# Nanobody variants against a bacterial HicB-like antitoxin

The surface this nanobody covers on its target, a bacterial HicB-like antitoxin domain protein, runs from an acidic turn across an exposed strand to a helix, where alanines and a tryptophan lie among acidic side chains. All structures and binding changes here are computed rather than measured, reflecting how a prediction model rates each variant's interface.

Target sequence: MKTLNDYMKMSYRMEIVEDKDEGGYVVSYPDLPGCITCGKTIEDAVVNAVDAKKAWIEAALEEGIEIHEPDNLEDYLQMSSTFLHC

Starting nanobody: QVQLQESGGGLVQAGGSLRLSCTTSGFDFEFSYMSWFRQAPGEEREFVGEIGRSDRTTRYADSVKGRFTISRDNAKNTFYLQMNSLKTEDTAVYYCARSFVFFSDLVPPALYSPWGQGTQVTVSS

Folding the sequences together gives this model.
Amino acid sequence: MKTLNDYMKMSYRMEIVEDKDEGGYVVSYPDLPGCITCGKTIEDAVVNAVDAKKAWIEAALEEGIEIHEPDNLEDYLQMSSTFLHC
Amino acid sequence: QVQLQESGGGLVQAGGSLRLSCTTSGFDFEFSYMSWFRQAPGEEREFVGEIGRSDRTTRYADSVKGRFTISRDNAKNTFYLQMNSLKTEDTAVYYCARSFVFFSDLVPPALYSPWGQGTQVTVSS
């Protein structure tokens, strides 16, 4: 059974979207449903997102909810390179 | 230091209305998601509702939909819970909290930090 520390070492992808209506940036984790935060700057938003990831995983472990694992970085880089050469 | 202070609780008759306030300091309120919870004696804390960065993005527990409205005033670092059509089962200590996530199906304490100290709402028949 994996622990919080095990999941925190995994390469979860962040998606960052600028909020043109209210300003600032929204960060979500595609592989952690509902883990969404924001910040005034990209730097602030990413700092907040790391805290949110920890909180989300702790909550999921406490509730017994399945935690999806991301693709490892090597597989992601391989897929992205292949796509770009299409 | 991060602080949250609830106010506006009190005794009200069933069918009445009450507005709670949560005044905050020590964090970037404008870029924080905020929530209301409540706890009746002998029960666990129950989610009431949450608000995104503006009044346009809110979510409520089914038990309070249509009766309660959350709003915020970013200039005052304050958000509110307007409670209408109050019922005796709404009697509880109401807490405000900052949340790290939004629209999550998970409601454990780790998703919400820090918490206020609570304000009592008592609805009499």

Residues are numbered sequentially along each chain, without an antibody numbering scheme. In the starting design, the binder's CDR1 lays Phe31 and Tyr33 along the target from Ile36 to Lys40. In CDR2, Arg53 and Ser54 meet the acidic turn around target Asp19 and Glu22, while CDR3 spreads hydrophobic side chains over the helix around Ala55, Trp56 and Ala59. Each variant is made from the best design so far, called the parent, and compared with it.

## 1. F102A and P109E

With F102A and P109E in CDR3, predicted binding is much stronger. The binder's Phe102 only grazes target Gly34 and Ile36, whereas Ala102 makes a backbone-to-backbone hydrogen bond with Ile36. Nearby, the backbone of binder Phe100 gains a hydrogen bond to target Thr37.

Removing the ring may let the loop settle against the strand. Position 109 has no steady target contact before or after, but losing a proline could also reshape the loop, so neither swap gets sole credit. Both carry forward.

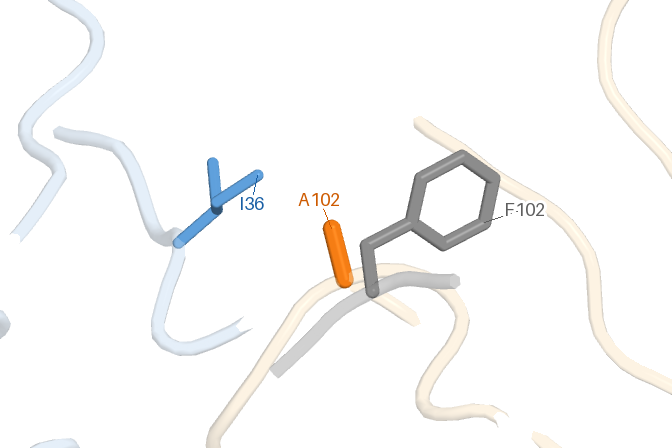
F102A beside target Ile36, with the old side chain in gray, the new one in orange and the target in blue. Dashes in these pictures mark polar contacts in a single prediction; the description keeps to bonds found in a majority of the models.

## 2. Y33F and R53P

Combining Y33F in CDR1 with R53P in CDR2 makes predicted binding much weaker. In the parent, Tyr33 rests on target Thr37 and Cys38, while Arg53 forms a salt bridge with target Asp19 and hydrogen bonds to the backbone of Glu22 and Gly23. The variant cannot be placed confidently on the target. Proline offers none of arginine's polar chemistry, a plausible cause, though the missing tyrosine hydroxyl may also matter.

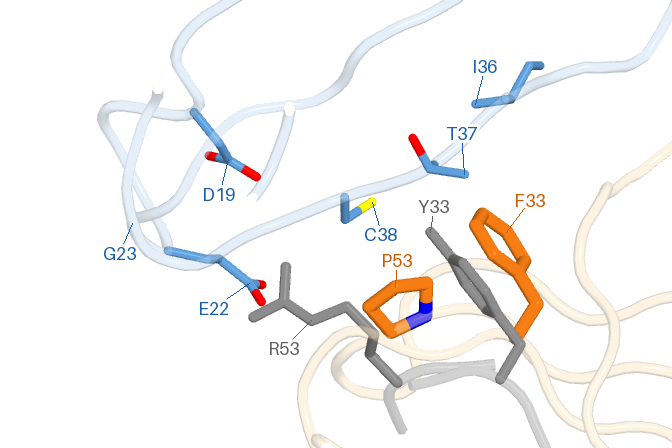
R53P and Y33F with target Asp19, Glu22, Gly23 and Ile36 through Cys38.

## 3. R53K and L106V

The pair R53K and L106V is expected to reduce affinity sharply. No reliable bound arrangement emerges, so the new contacts are unknown. Lysine keeps the positive charge but lacks arginine's broad, flat hydrogen-bonding group. Valine shortens a CDR3 side chain that reaches target Glu63 and Ile65 in the parent. Either change could be responsible.

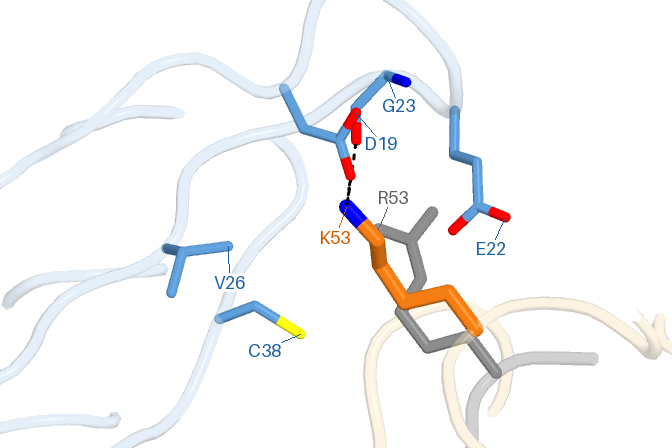
R53K with target Asp19, Glu22, Gly23, Val26 and Cys38.

## 4. R53N and V101I

When R53N accompanies V101I, predicted binding is greatly reduced. The binder's placement is again uncertain. Asparagine is short and neutral, so it cannot replace the salt bridge to target Asp19, and isoleucine adds bulk where the parent's Val101 meets target Cys35 and Ala52. Losing Arg53 is the likely common cause in these unplaced variants, although each carries a second swap.

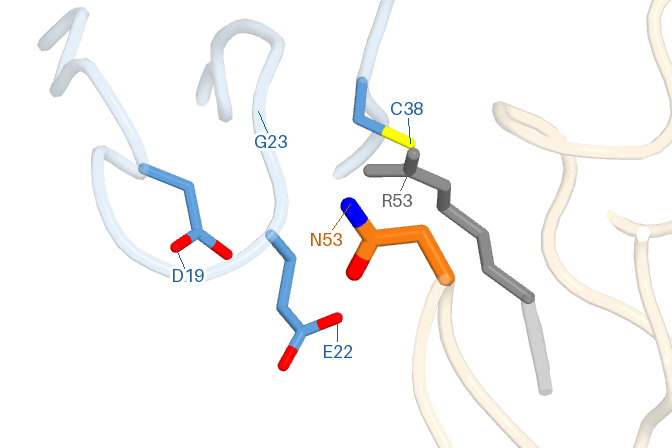
R53N near target Asp19, Glu22, Gly23 and Cys38.

## 5. F100Y

F100Y in CDR3 leaves predicted binding essentially unchanged. Like phenylalanine, the binder's Tyr100 lies against target Asp51 and Ala55 and hydrogen bonds through its backbone to Thr37. The added hydroxyl finds no evident partner, and binder Leu106 loses touch with target Glu63. The parent keeps Phe100.

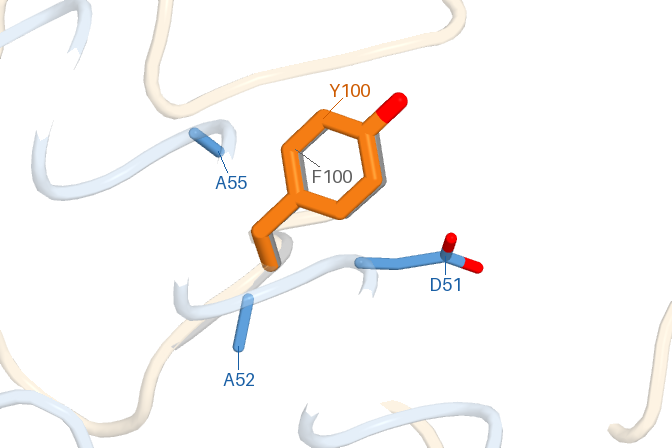
F100Y beside target Asp51, Ala52 and Ala55.

## 6. R53H and P108I

Swapping in R53H and P108I gives much weaker predicted binding. The binder's His53 still reaches target Cys38 and the Gly23 backbone, but the salt bridge to Asp19 and the contacts with Glu22 disappear. In CDR3, Ile108 touches target Ala59 and Glu63 just as proline does, while binder Phe100 loses its hold on target Thr37 and Asp51. The contacts point toward position 53 without isolating it.

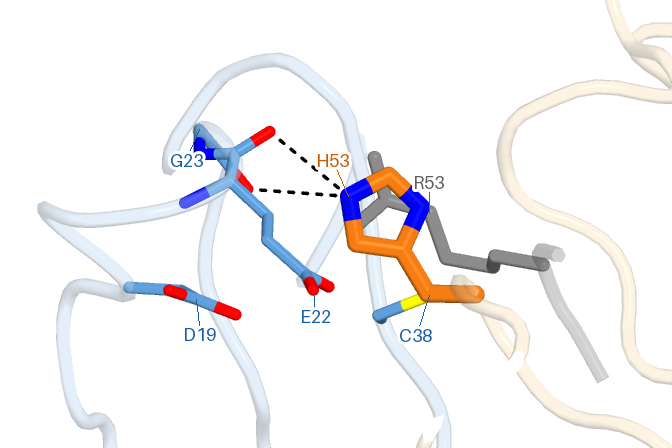
R53H with target Asp19, Glu22, Gly23 and Cys38.

## 7. R56K and A110K

With R56K in CDR2 and A110K in CDR3, predicted binding is reduced. The parent's Arg56 forms a salt bridge with target Glu22, whereas Lys56 makes no lasting contact. The binder's Lys110 stays against target Glu58 without forming a salt bridge and gives up alanine's contact with Ala59. Positive charge near an acidic surface seems to help little unless the geometry also fits.

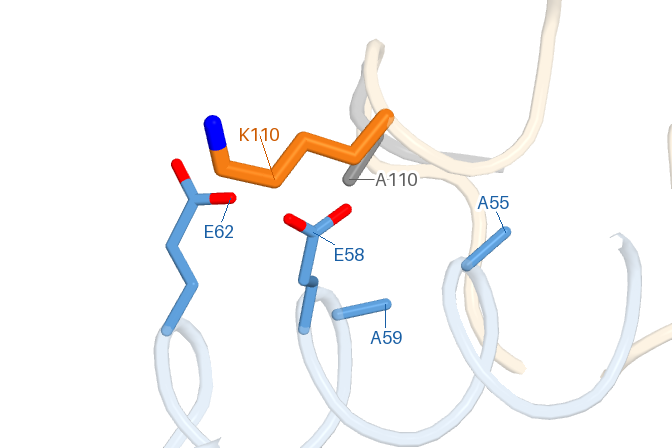
A110K alongside target Ala55, Glu58, Ala59 and Glu62.

## 8. S54K and F100W

Together, S54K and F100W are expected to reduce affinity substantially. The binder's Ser54 hydrogen bonds to target Glu22, while Lys54 merely leans against it. Binder Trp100 keeps the contacts with target Asp51 and Ala55 but loses the backbone hydrogen bond to Thr37. Both swaps add bulk within the interface, and either may disturb the fit.

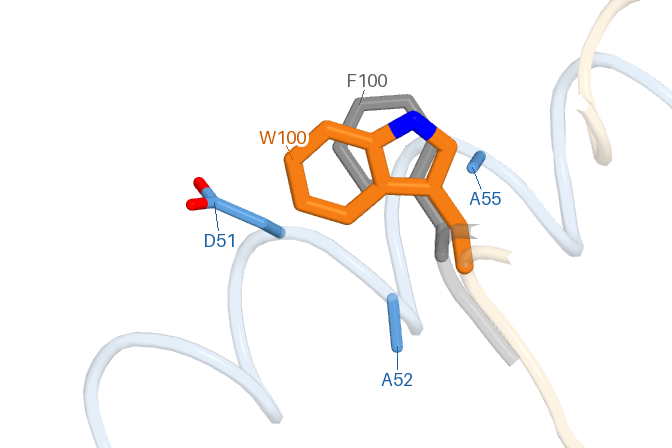
F100W next to target Asp51, Ala52 and Ala55.

## 9. L111Y

The single CDR3 swap L111Y makes predicted binding much weaker. Tyrosine retains leucine's contacts with target Ala55 and Ala59 and adds Trp56. Elsewhere, however, binder Val101 parts from target Cys35, and binder Leu106 from target Glu63. The larger, rigid ring may displace the rest of the loop, costing more than its new contact returns.

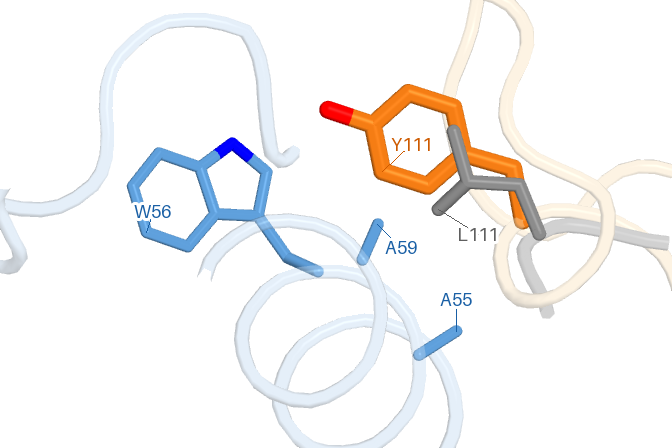
L111Y with target Ala55, Trp56 and Ala59.

## 10. Y33W

After Y33W in CDR1, predicted binding is sharply reduced. Tyrosine spans target Thr37 and Cys38, but tryptophan touches only Thr37. CDR3 also loses contacts, including those of binder Phe100 with target Thr37 and binder Leu111 with target Ala55. The indole is probably too large to fit against the strand without shifting the neighboring loop.

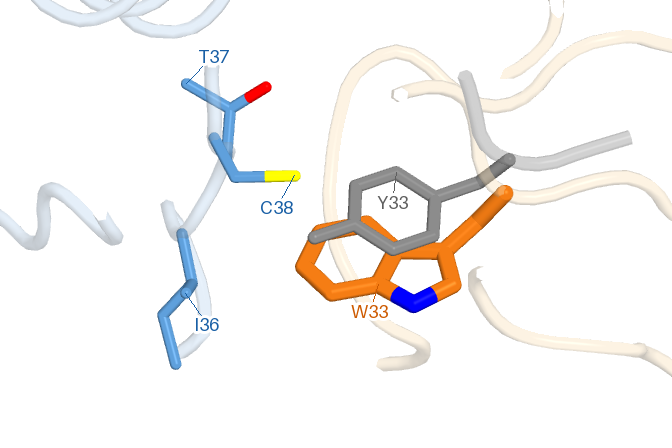
Y33W beside target Ile36, Thr37 and Cys38.

## 11. A102V

A102V is expected to reduce affinity by a large margin. The binder's Val102 keeps the backbone pairing with target Ile36 and adds packing against it. Yet binder Tyr33 comes away from target Thr37 and Cys38, and binder Phe100 loses its hydrogen bond to Thr37. A branched side chain may act as a wedge where the two backbones approach closely.

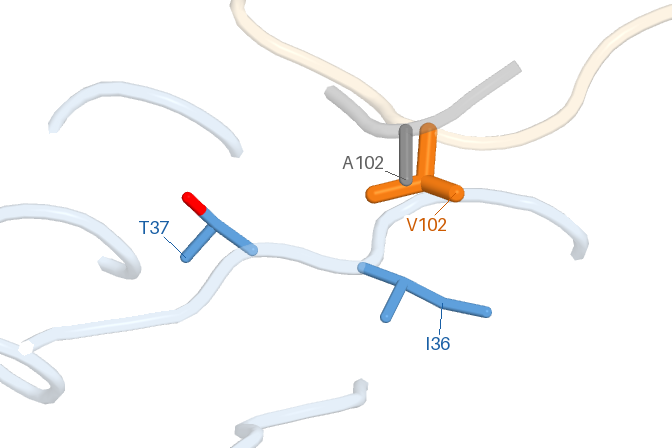
A102V near target Ile36 and Thr37.

## 12. F100L

With F100L, predicted binding is improved, and this variant becomes the parent. The binder's Leu100 keeps the contact with target Ala55 but gives up Asp51 and the backbone hydrogen bond to Thr37, so that bond appears dispensable. Since contacts are only lost, they do not explain the gain. A smaller, more flexible hydrophobic side chain may simply fit with less strain.

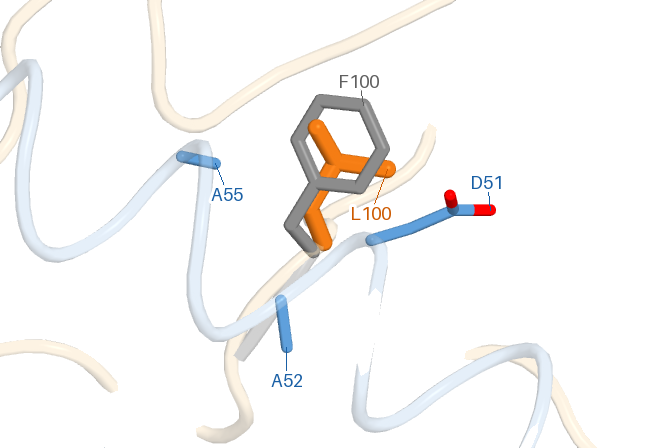
F100L with target Asp51, Ala52 and Ala55.

## 13. F31T

F31T in CDR1 leaves predicted binding much weaker. The binder's Phe31 bridges target Gly23 and Gly24 and the stretch from Cys38 to Lys40, while threonine reaches only Gly39 and Lys40. Glycines expose flat backbone that an aromatic ring can cover, which probably explains the preference. A new salt bridge between binder Asp28 and target Lys40 does not compensate.

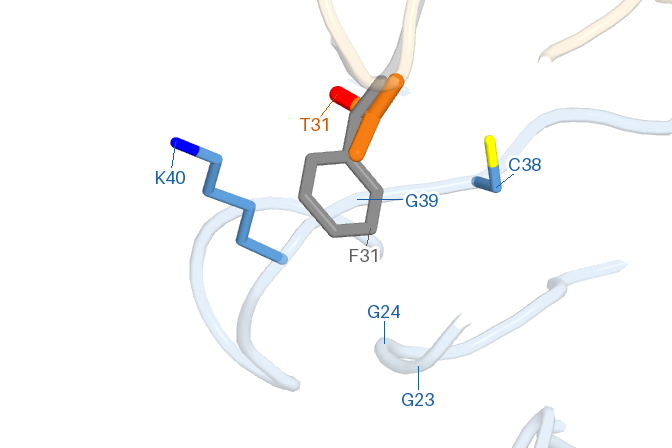
F31T among target Gly23, Gly24, Cys38, Gly39 and Lys40.

## 14. L100G

Removing a side chain with L100G greatly reduces predicted binding. Glycine loses leucine's contact with target Ala55 and only brushes Ile36, Thr37 and Ala52. It probably leaves a gap and makes the loop more mobile. Although leucine fares better than phenylalanine here, some hydrophobic bulk still appears necessary.

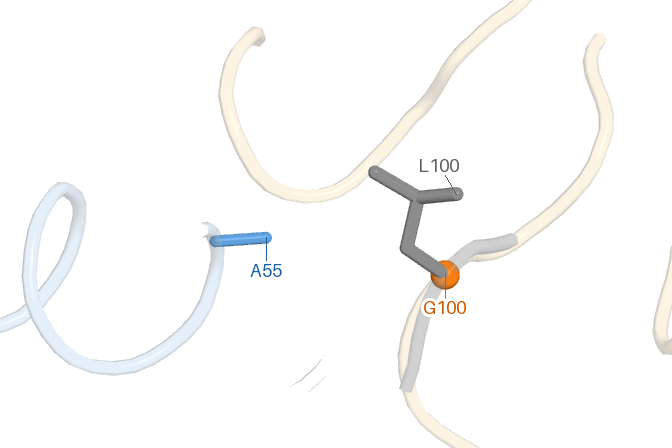
L100G beside target Ala55.

## 15. R53S

On its own, R53S makes predicted binding much weaker. Serine only skims target Glu22, with neither the salt bridge to Asp19 nor the hydrogen bonds to the Glu22 and Gly23 backbone. Binder Phe31 also loses contact with target Cys38. With no accompanying swap, this variant shows that losing Arg53 is enough for a large predicted penalty.

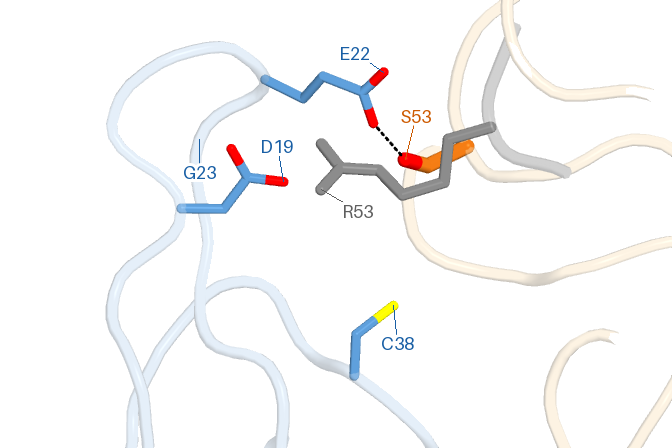
R53S near target Asp19, Glu22, Gly23 and Cys38.

## 16. P108S

P108S in CDR3 is expected to enhance affinity, and it carries forward. Serine keeps proline's contact with target Ala59, adds a hydrogen bond to Glu62 and bonds through its backbone to Glu63. Its hydroxyl and backbone NH, both absent from proline, plausibly suit this acidic end of the helix. Binder Leu106 also gains contact with target Trp56 and Ala60, and binder Val101 regains target Cys35.

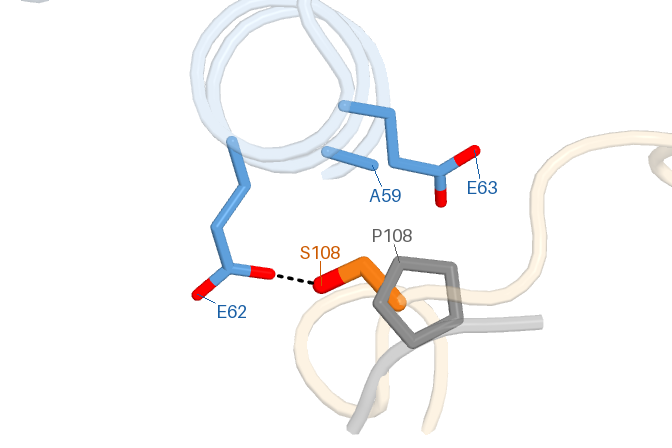
P108S with target Ala59, Glu62 and Glu63.

## 17. L106I

For L106I, predicted binding is about the same. Isoleucine covers target Trp56, Ala59, Glu63 and Ile65 as leucine does, missing only Ala60. The backbone hydrogen bonds from binder Val107 and Ser108 to target Glu63 disappear at little apparent cost, perhaps because most of the hydrophobic packing survives. The parent keeps Leu106.

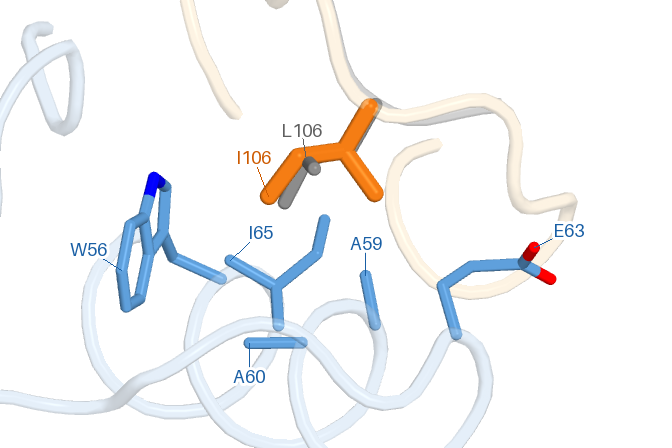
L106I among target Trp56, Ala59, Ala60, Glu63 and Ile65.

## 18. R53H and S54N

The neighboring CDR2 swaps R53H and S54N give weaker predicted binding. The binder's Asn54 preserves serine's hydrogen bond to target Glu22. Binder His53 only rests against that glutamate, losing arginine's salt bridge and bonds to the target backbone, and binder Tyr33 parts from target Thr37. Histidine is the likelier cause, though the swaps are not separated.

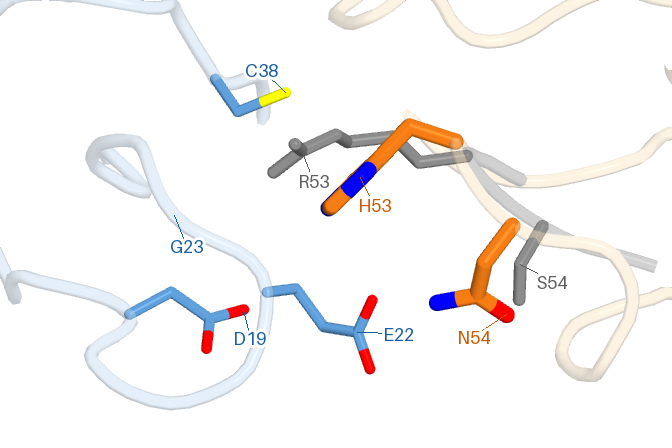
R53H and S54N with target Asp19, Glu22, Gly23 and Cys38.

## The final design

The best design overall is variant 16, which carries F100L, F102A, P108S and P109E. Its predicted binding is much stronger than that of the starting nanobody, and its interface is modelled with confidence.

Final sequence: QVQLQESGGGLVQAGGSLRLSCTTSGFDFEFSYMSWFRQAPGEEREFVGEIGRSDRTTRYADSVKGRFTISRDNAKNTFYLQMNSLKTEDTAVYYCARSLVAFSDLVSEALYSPWGQGTQVTVSS

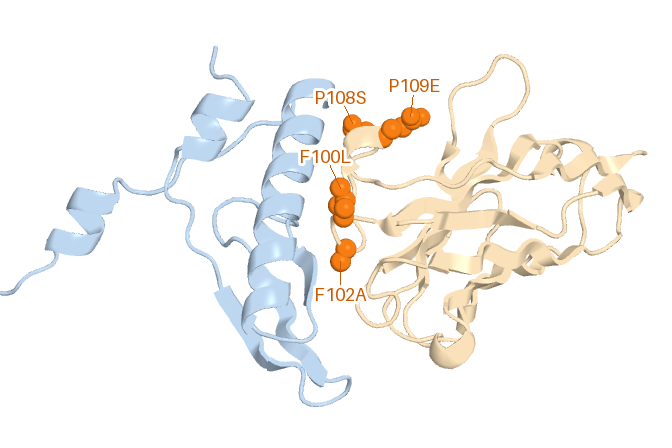
The whole final complex, with the target in pale blue, the binder in pale orange and side chains that differ from the start as orange spheres.

## What this target wants from a binder

At the acidic turn, the predictions favor arginine at binder position 53, where it pairs with target Asp19 and also bonds to the backbone of Glu22 and Gly23. Every variant replacing it fares worse. Beside it, a small hydrogen-bonding residue such as Ser54 engages target Glu22.

Along the strand, they favor the binder's aromatic Phe31 and Tyr33, with a small alanine at 102 whose backbone pairs with target Ile36.

On the helix, they favor medium-sized aliphatic side chains from the binder: leucine at 100 and 111, and leucine or isoleucine at 106. Serine at 108 supplies hydrogen bonds to target Glu62 and Glu63.

The predictions disfavor stripping away coverage, as in F31T and L100G, and adding bulk at close-fitting positions, as in Y33W, A102V and L111Y. A side chain that gains a contact of its own can still weaken predicted binding, so each swap is best judged across the whole interface.